Q: Let's start with the target, a putative thioesterase known from viral metagenome sequence, possibly shown here as a single domain.
Target sequence: MADVVKIILSDYKPEAQYLKSAAMGALGLIGHFQVDTSVHLKTPLEHITKTETGICVNQLERVLVAELLESGYVAEWGELNFIKWNPSKLGDEGLVIVHEDITFKAPINPGMEFEGRMWMAEERRSRNGNYHIKIGYSFFHDAHHGSLRICFIPSMAERVDIEELQWRN
The binder is a 63-residue miniprotein.
Starting binder sequence: DLESAVRSAIDQAKDENPDDEFLDYKVFTREVEDGGLLVFVAVKFFDKKTGDEYNKIKMFLIR

Co-folded model of the target and the binder:
């Protein structure tokens, strides 16, 4: 887990590395976060923005996808078992967010430590053969919560690291 | 124990999706640091509205 977190965070500027640690818990993947300030604003706000929450979601989602691939969960479709994902480049490897629903129920203060929880809620195979995962999330006791749907497009993923892929049944 | 946790996950998925037909389930496990067992239970349903098959996922850690 710690190695995956370091790899994923390496793709983010230090001031935007909000995820501090992650571990699998009884209710899903648990991430620990701290957002010191809104780096995109000249004047600090008294609460984090949807921008910071979106970055937290993406950081935790990349850890979750890496754990799913390591566990062999997507083995049910066979073809994805042989796709080696690079966690730092998940978007370039055929992973596309196709829908997100988020609710901002309460503020989260800058500088405080908080937990985010994320879980795989559903999976489907579309008629055109693409693999979909629905992921649910909850940050700071539902203060910011929602879901996102990720589509795996195997044709894009097949071209990323052919020497390490084993396209065999 | 693992068997009772899996059964509970299946029952929970059925309760959450009462209008869809339960078809099957699969269990995936992975050892994690400190000897814990990460468990995924994929509970397969038939979505009567769309005609699609889909899995509801329950994931948990057993120590």
């Amino acid at each position: 887990m710690a190695d995956v977190v370091k790899i994923i965070l390496s793709d983010y500027k230090p001031e935007a590395q909000y995820l501090k640690s992650a571990a699998m818990g009884a209710l899903g993947l648990i991430g620990h976060f701290q957002v010191d300030t809104s780096v995109h604003l000249k004047t600090p706000l008294e609460h984090i923005t949807k921008t910071e929450t979106g970055i937290c979601v993406n950081q935790l989602e990349r850890v979750l996808v890496a754990e799913l691939l390591e566990s062999g969960y997507v083995a049910e479709w066979g073809e994805l078992n042989f796709i080696k994902w690079n966690p730092s480049k998940l978007g370039d490897e055929g992973l596309v967010i196709v829908h997100e629903d988020i609710t901002f129920k309460a503020p989260i203060n800058p500088g405080m430590e908080f937990e985010g929880r994320m879980w795989m809620a559903e999976e489907r195979r579309s008629r055109n053969g693409n693999y979909h995962i629905k992921i649910g999330y909850s940050f700071f006791h539902d203060a910011h919560h929602g879901s996102l749907r990720i589509c795996f497009i195997p044709s894009m993923a097949e071209r990323v690291d052919i020497e390490e892929l084993q396209w065999r049944n | 124990d693992l068997e009772s946790a899996v059964r509970s996950a299946i029952d929970q998925a059925k309760d959450e999706n009462p209008d869809d037909e339960f078809l099957d389930y699969k269990v995936f496990t992975r050892e994690v640091e400190d000897g814990g067992l990460l468990v995924f239970v994929a509970v397969k349903f038939f979505d009567k509205k769309t005609g699609d098959e889909y899995n509801k996922i329950k994931m948990f850690l057993i120590r």
How does this starting design sit on the target?

A: Three binder strands carry the contacts. On strand 1, Phe28 packs on the target's Tyr73, and Arg30 forms a salt bridge with the target's Glu67. On strand 2, Leu38 packs on Met24, Phe40 on Leu68 and Tyr73, while Lys44 pairs with Glu76 and Asp47 with Arg124. Strand 3 runs along target residues 119 to 124: Asp52 pairs with Arg124, Tyr54 packs on Glu122 and Arg124, Asn55 hydrogen-bonds to Glu76 and Glu123, Lys56 pairs with Glu122, and Ile57 packs on Met120 and Ala121. Near the end of that strand, Met59 and Phe60 reach Met24 and Ala26. All of this, structures and binding effects alike, is computed and not measured in a laboratory.

Q: The first mutant carries two replacements, Glu33Lys in a loop and Phe60His on strand 3. What's the pair likely to do to binding?

A: Likely nothing, so the starting design remains the parent. Residue 33 has no steady target contact as Glu or as Lys. Phe60 packs on the target's Ala26, whereas His60 only grazes it, and Met59 loses Leu64. The Ala26 contact made by Phe60 probably contributes little.

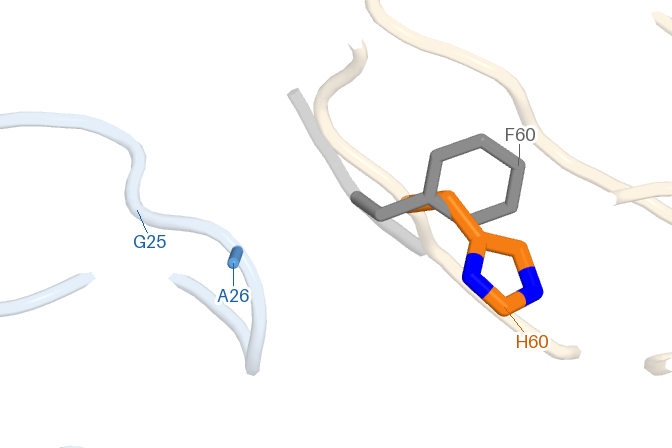
Phe60His in close-up, with the old side chain gray, the new one orange and the target's Gly25 and Ala26 blue. Each close-up shows one of several predicted models, with close polar atoms joined by dashes; the discussion ignores those that don't recur across predictions.

Q: Next come Asn55Lys and Ile57Lys, both on strand 3. Does this mutant bind the target less or more avidly than the parent?

A: Less avidly, by prediction, and the parent stays. Asn55 hydrogen-bonds to the target's Glu76 and Glu123, and Ile57 packs on Met120, Ala121 and their neighbours; both also pair backbone to backbone with the target. The model can't place either lysine reliably. A charged side chain probably suits the nonpolar Met120 and Ala121 poorly, but the two replacements can't be separated.

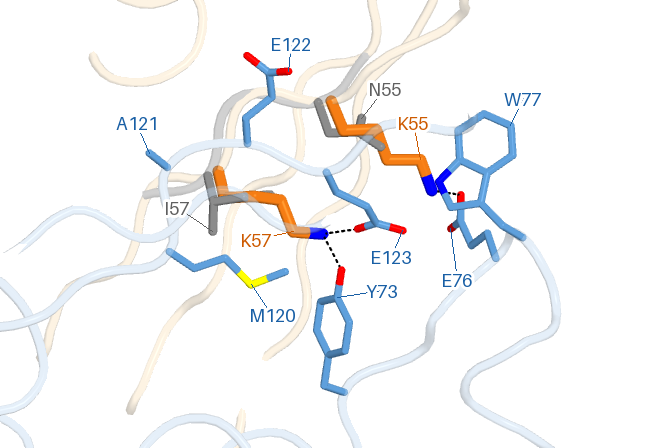
Asn55Lys and Ile57Lys near target residues Tyr73, Glu76, Trp77 and Met120 to Glu123.

Q: Now Leu38Tyr on strand 2 and Asp52Tyr on strand 3. Does this variant enhance binding to the target?

A: No, it is expected to reduce binding, and the parent is unchanged. Leu38 packs on the target's Met24, and Asp52 forms a salt bridge with Arg124. Neither tyrosine has a dependable position in the model. Tyrosine lacks the negative charge that pairs with Arg124, which may explain part of the loss; the share due to residue 38 is unknown.

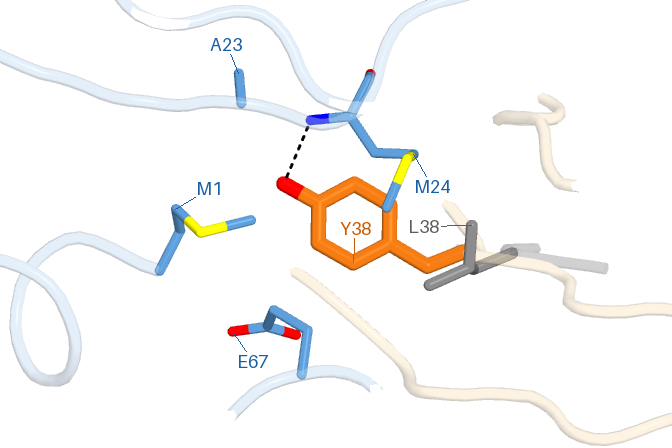
Leu38Tyr near the target's Met1, Ala23, Met24 and Glu67.

Q: A single replacement on strand 3, then: Tyr54Trp. What's it likely to do to binding?

A: Likely nothing, so Tyr54 stays in the parent. Trp54 packs on the target's Glu122 and Arg124 just as Tyr54 does. Elsewhere, Leu61 gains contact with Ala26, while Lys44 and Lys56 lose their salt bridges with Glu76 and Glu122. One large aromatic seems able to stand in for the other here.

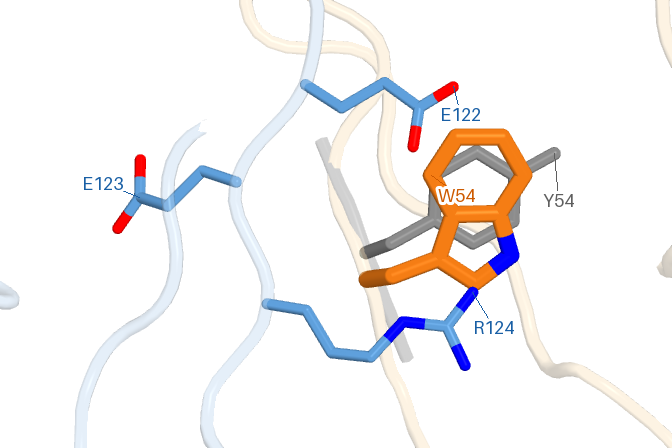
Tyr54Trp beside the target's Glu122, Glu123 and Arg124.

Q: And Tyr54Gln, at the same position? Is the mutant's grip on the target less or more avid than the parent's?

A: Less avid, the model predicts, and the parent keeps Tyr54. The packing on the target's Glu122 and Arg124 is no longer reliably modelled. Because this is the only replacement, the predicted loss belongs to residue 54. Glutamine is polar but has no aromatic ring, and the ring is probably what matters.

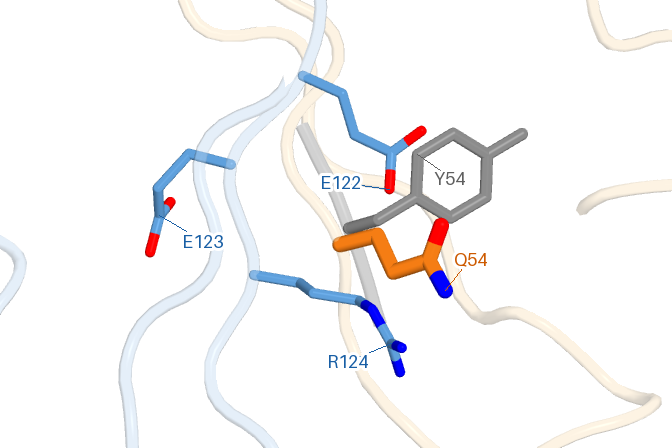
Tyr54Gln beside the target's Glu122, Glu123 and Arg124.

Q: Moving to strand 1, does Val32Phe enhance binding?

A: Yes, it is predicted to enhance binding, and Phe32 joins the parent. Val32 has no steady target contact, while Phe32 packs on the target's Met24. Around it, Thr50's backbone hydrogen-bonds to Arg127, Asp52 adds a salt bridge with Arg127, and Leu61 pairs with Ala26 through the backbone; Met59 loses Leu64. The larger nonpolar side chain probably helps by reaching Met24.

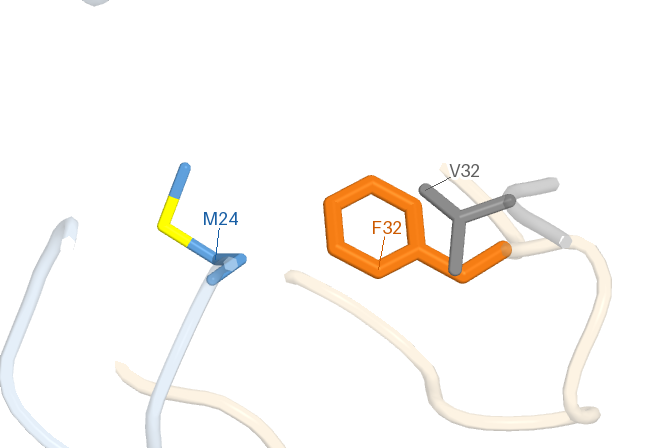
Val32Phe beside the target's Met24.

Q: With Phe32 in the parent, consider Arg30Lys, Phe32Leu and Ile57Arg together. What are they likely to do to binding?

A: Likely diminish it, and by a large margin, so none is kept. At stake are Arg30's salt bridge with the target's Glu67, Phe32's packing on Met24, and Ile57's contacts with Met120 to Glu123. None of the three new side chains is placed with any certainty. Putting charge at 57, against Met120 and Ala121, is a plausible cause, but the trio can't be untangled.

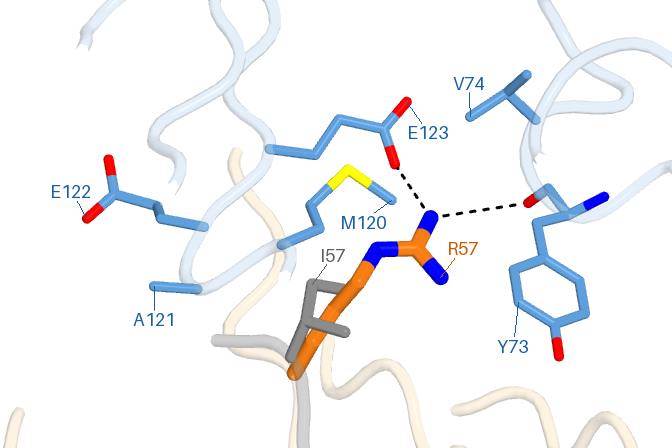
Ile57Arg near the target's Tyr73, Val74 and Met120 to Glu123.

Q: Leu61Ala, late in strand 3: does it make the binder hold the target less or more avidly than the parent?

A: Less avidly, according to the prediction, and Leu61 stays. Leu61 packs on the target's Gly25 and Ala26 and pairs with Ala26 through the backbone. Ala61 packs on Met24 instead, and its backbone bond shifts to Gly25. Ala42 picks up Tyr73, without making up the difference. The smaller side chain probably offers too little nonpolar surface.

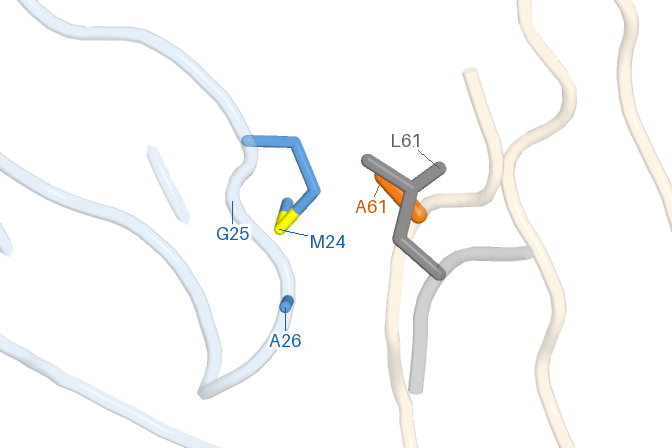
Leu61Ala beside the target's Met24, Gly25 and Ala26.

Q: Does the Lys26Arg variant, changed on strand 1, enhance binding?

A: No, binding is predicted to be essentially unaltered, and the parent keeps Lys26. Lys26 packs on the target's Glu76 and forms a salt bridge with it; Arg26 merely skims Val74, Ala75 and Glu76. Both side chains are positively charged, yet the bridge is gone, so it probably adds little.

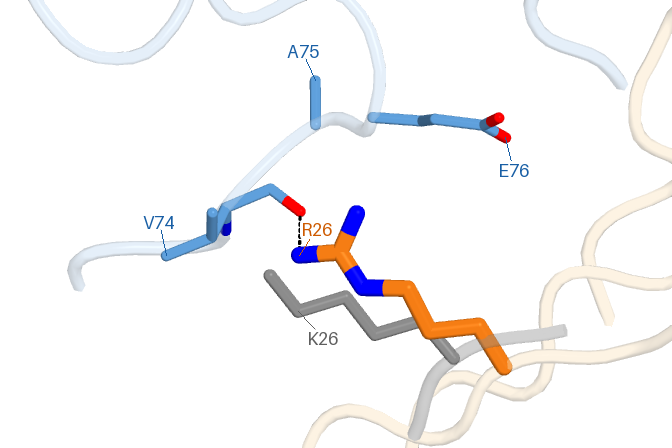
Lys26Arg beside the target's Val74, Ala75 and Glu76.

Q: What's the combination of Lys26Ala and Leu38Tyr likely to do to binding?

A: Likely diminish it, so the parent stands. Lys26 gives up its charge, and with it any salt bridge to the target's Glu76, while Leu38 gives up its packing on Met24. The model settles on no clear position for either new side chain. Since losing the Glu76 bridge costs little with Arg26, the change at 38 is the likelier culprit, though this pair doesn't prove it.

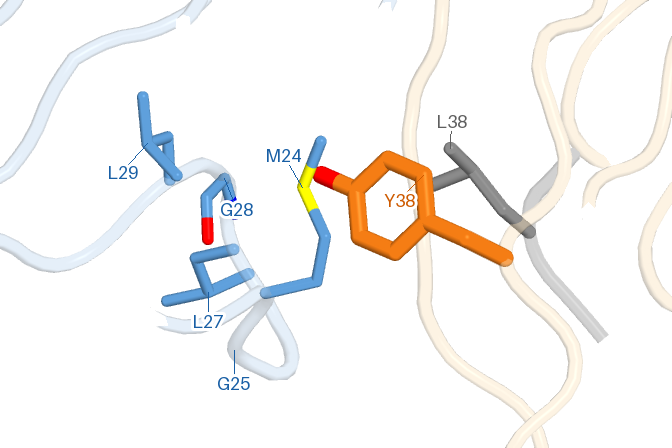
Leu38Tyr near target residues Met24, Gly25 and Leu27 to Leu29.

Q: Three replacements now: Phe28Leu on strand 1, Leu38Ala on strand 2 and Glu53Pro on strand 3. Is the mutant less or more avid for the target than the parent?

A: Less avid, by prediction, and the parent is unchanged. Phe28 packs on the target's Tyr73 and Leu38 on Met24, while Glu53 only skirts Arg124 and Arg125. The new contacts are all uncertain. Leu28 lacks an aromatic ring and Ala38 is small, so either could weaken the packing; proline, which can't donate a backbone hydrogen bond, may also disturb the strand.

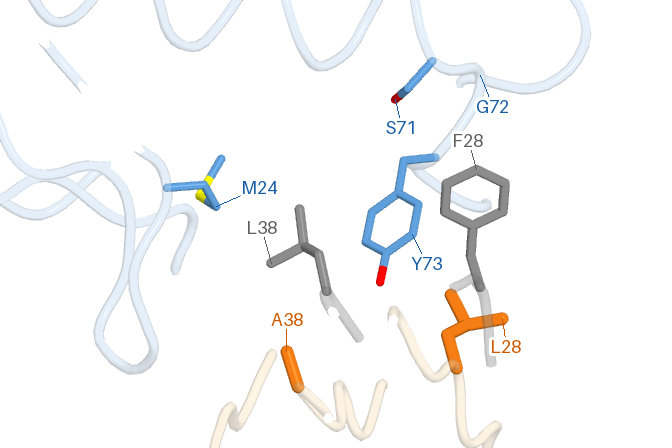
Phe28Leu and Leu38Ala near the target's Met24, Ser71, Gly72 and Tyr73.

Q: Does the variant with Lys26Arg, Phe32Thr and Asn55Ala enhance binding?

A: No, it is predicted to reduce binding, and the parent stays. Arg26 and Thr32 have no steady target contact, so Phe32's packing on Met24 disappears. Ala55 keeps the backbone pairing with the target's Glu123 but loses the side chain's hydrogen bond. Contacts from Thr50, Asp52 and Leu61 to Arg127 and Ala26 go too. Lys26Arg alone changes little, so the loss probably lies with 32, 55 or both.

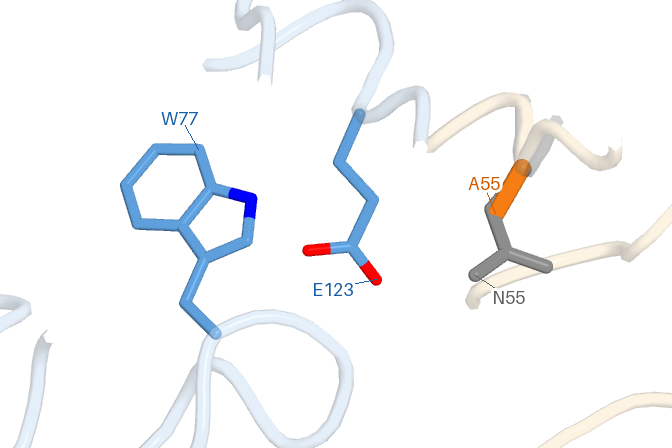
Asn55Ala beside the target's Trp77 and Glu123.

Q: What are Thr50Asn, in a loop, and Asp52Val, on strand 3, likely to do to binding?

A: Likely diminish it, and heavily, so neither is kept. Thr50's backbone hydrogen-bonds to the target's Arg127. Asp52 forms salt bridges with Arg124 and Arg127 and its side chain hydrogen-bonds to Arg127's backbone. The mutant's contacts are unresolved at both positions. Valine has no charge to offer two arginines, which probably accounts for much of the drop, though Thr50Asn may contribute.

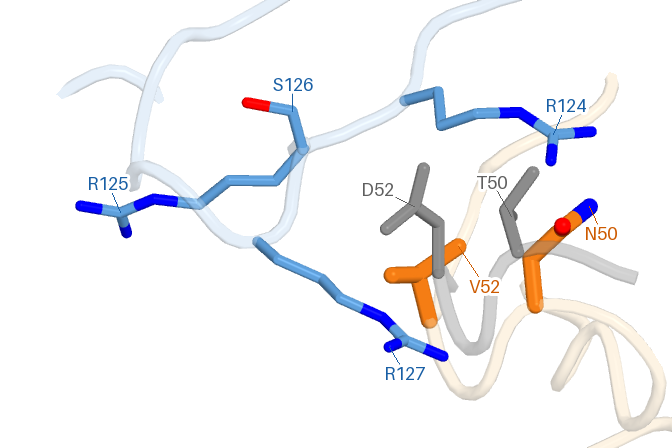
Thr50Asn and Asp52Val near target residues Arg124 to Arg127.

Q: Take Arg30Lys, Phe32Arg and Asp52Glu together. Would this mutant bind less or more avidly than the parent?

A: More avidly, and by a wide predicted margin, so all three enter the parent. Arg30's salt bridge with the target's Glu67 passes to Arg32, which also packs on Met24 as Phe32 did; Lys30 just brushes Ser71. Glu52 keeps the salt bridge with Arg124 but not the contacts with Ser126 and Arg127. Phe28 gains Gly72, and Lys56 loses Glu122. Arg32 combining charge with packing is a likely help, but the three aren't tested apart.

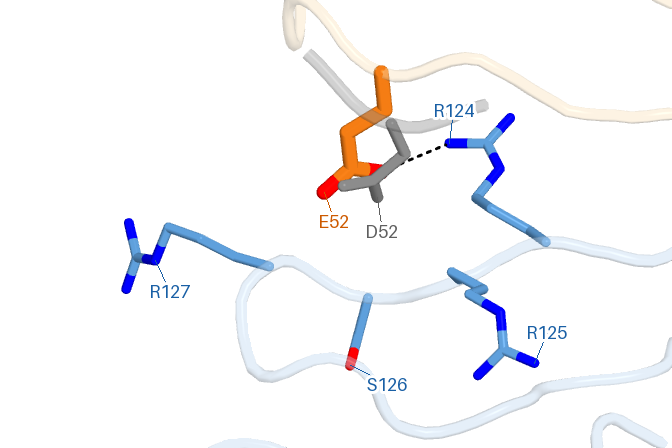
Asp52Glu near target residues Arg124 to Arg127.

Q: On this new parent, does the variant with Tyr54Leu and Phe60Arg, both on strand 3, enhance binding?

A: No, it is predicted to reduce binding greatly, and the parent is kept. Tyr54 packs on the target's Glu122 and Arg124; Phe60 only grazes Ala26 and Leu27. Neither replacement is confidently positioned. Leucine is nonpolar but not aromatic, so the missing ring at 54 is a likely factor, with Arg60's share unknown.

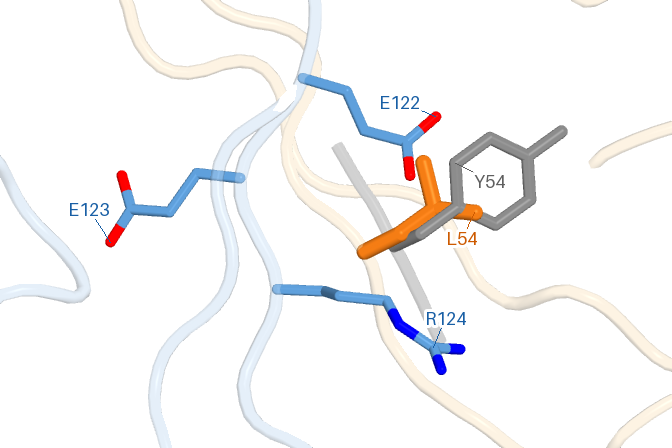
Tyr54Leu beside the target's Glu122, Glu123 and Arg124.

Q: What's the pairing of Phe28His on strand 1 with Lys56Ile on strand 3 likely to do to binding?

A: Likely enhance it, so both enter the parent. His28 still packs on the target's Gly72 and Tyr73, and its side chain adds a hydrogen bond to Ser71's backbone. Ile56, like Lys56 before it, scarcely meets Ala121 and Glu122. Phe40 gains Ser71 and Ile57 gains Tyr73. Histidine, both aromatic and polar, may explain the gain, but Lys56Ile can't be excluded.

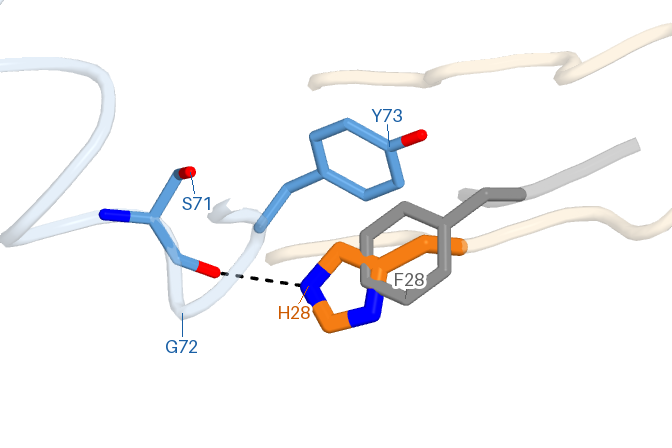
Phe28His beside the target's Ser71, Gly72 and Tyr73.

Q: Which design is the overall best, then?

A: This last parent, predicted to bind far better than the starting design. It differs by Phe28His, Arg30Lys, Val32Arg, Asp52Glu and Lys56Ile.
Final binder sequence: DLESAVRSAIDQAKDENPDDEFLDYKVHTKEREDGGLLVFVAVKFFDKKTGEEYNIIKMFLIR

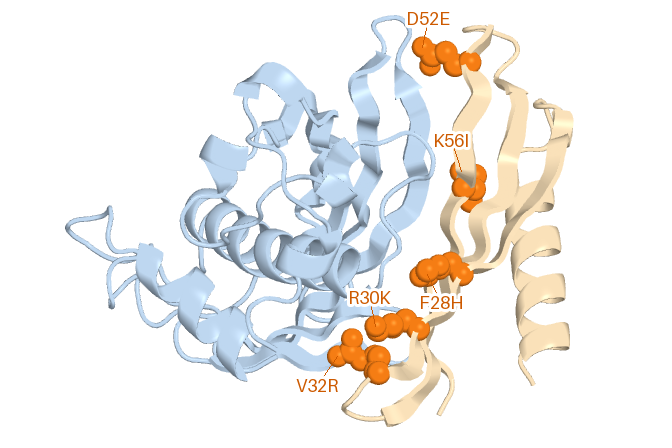
The whole final complex, target pale blue and binder pale orange, with the side chains that differ from the start as orange spheres.

Q: So what does this target want from a binder?

A: The predictions favor a large aromatic at 54, against Glu122 and Arg124, and leucine rather than alanine at 61, near Gly25 and Ala26; single replacements support both. They also favor an acid at 52 facing Arg124, since Tyr and Val there both come with losses, though always alongside other changes. Leu38 against Met24 and a nonpolar Ile57 against Met120 and Ala121 look worth keeping, on similarly shared evidence.

At 32, a side chain that reaches Met24 is favored: Phe improves on Val, and Arg, which also pairs with Glu67, appears in the far better trio. At 28, an aromatic that can also hydrogen-bond looks promising. Positions 26 and 60 tolerate some change, as Lys26Arg and the mutant with Phe60His show. What to avoid is charge at 57, loss of the acid at 52, and loss of the ring at 54.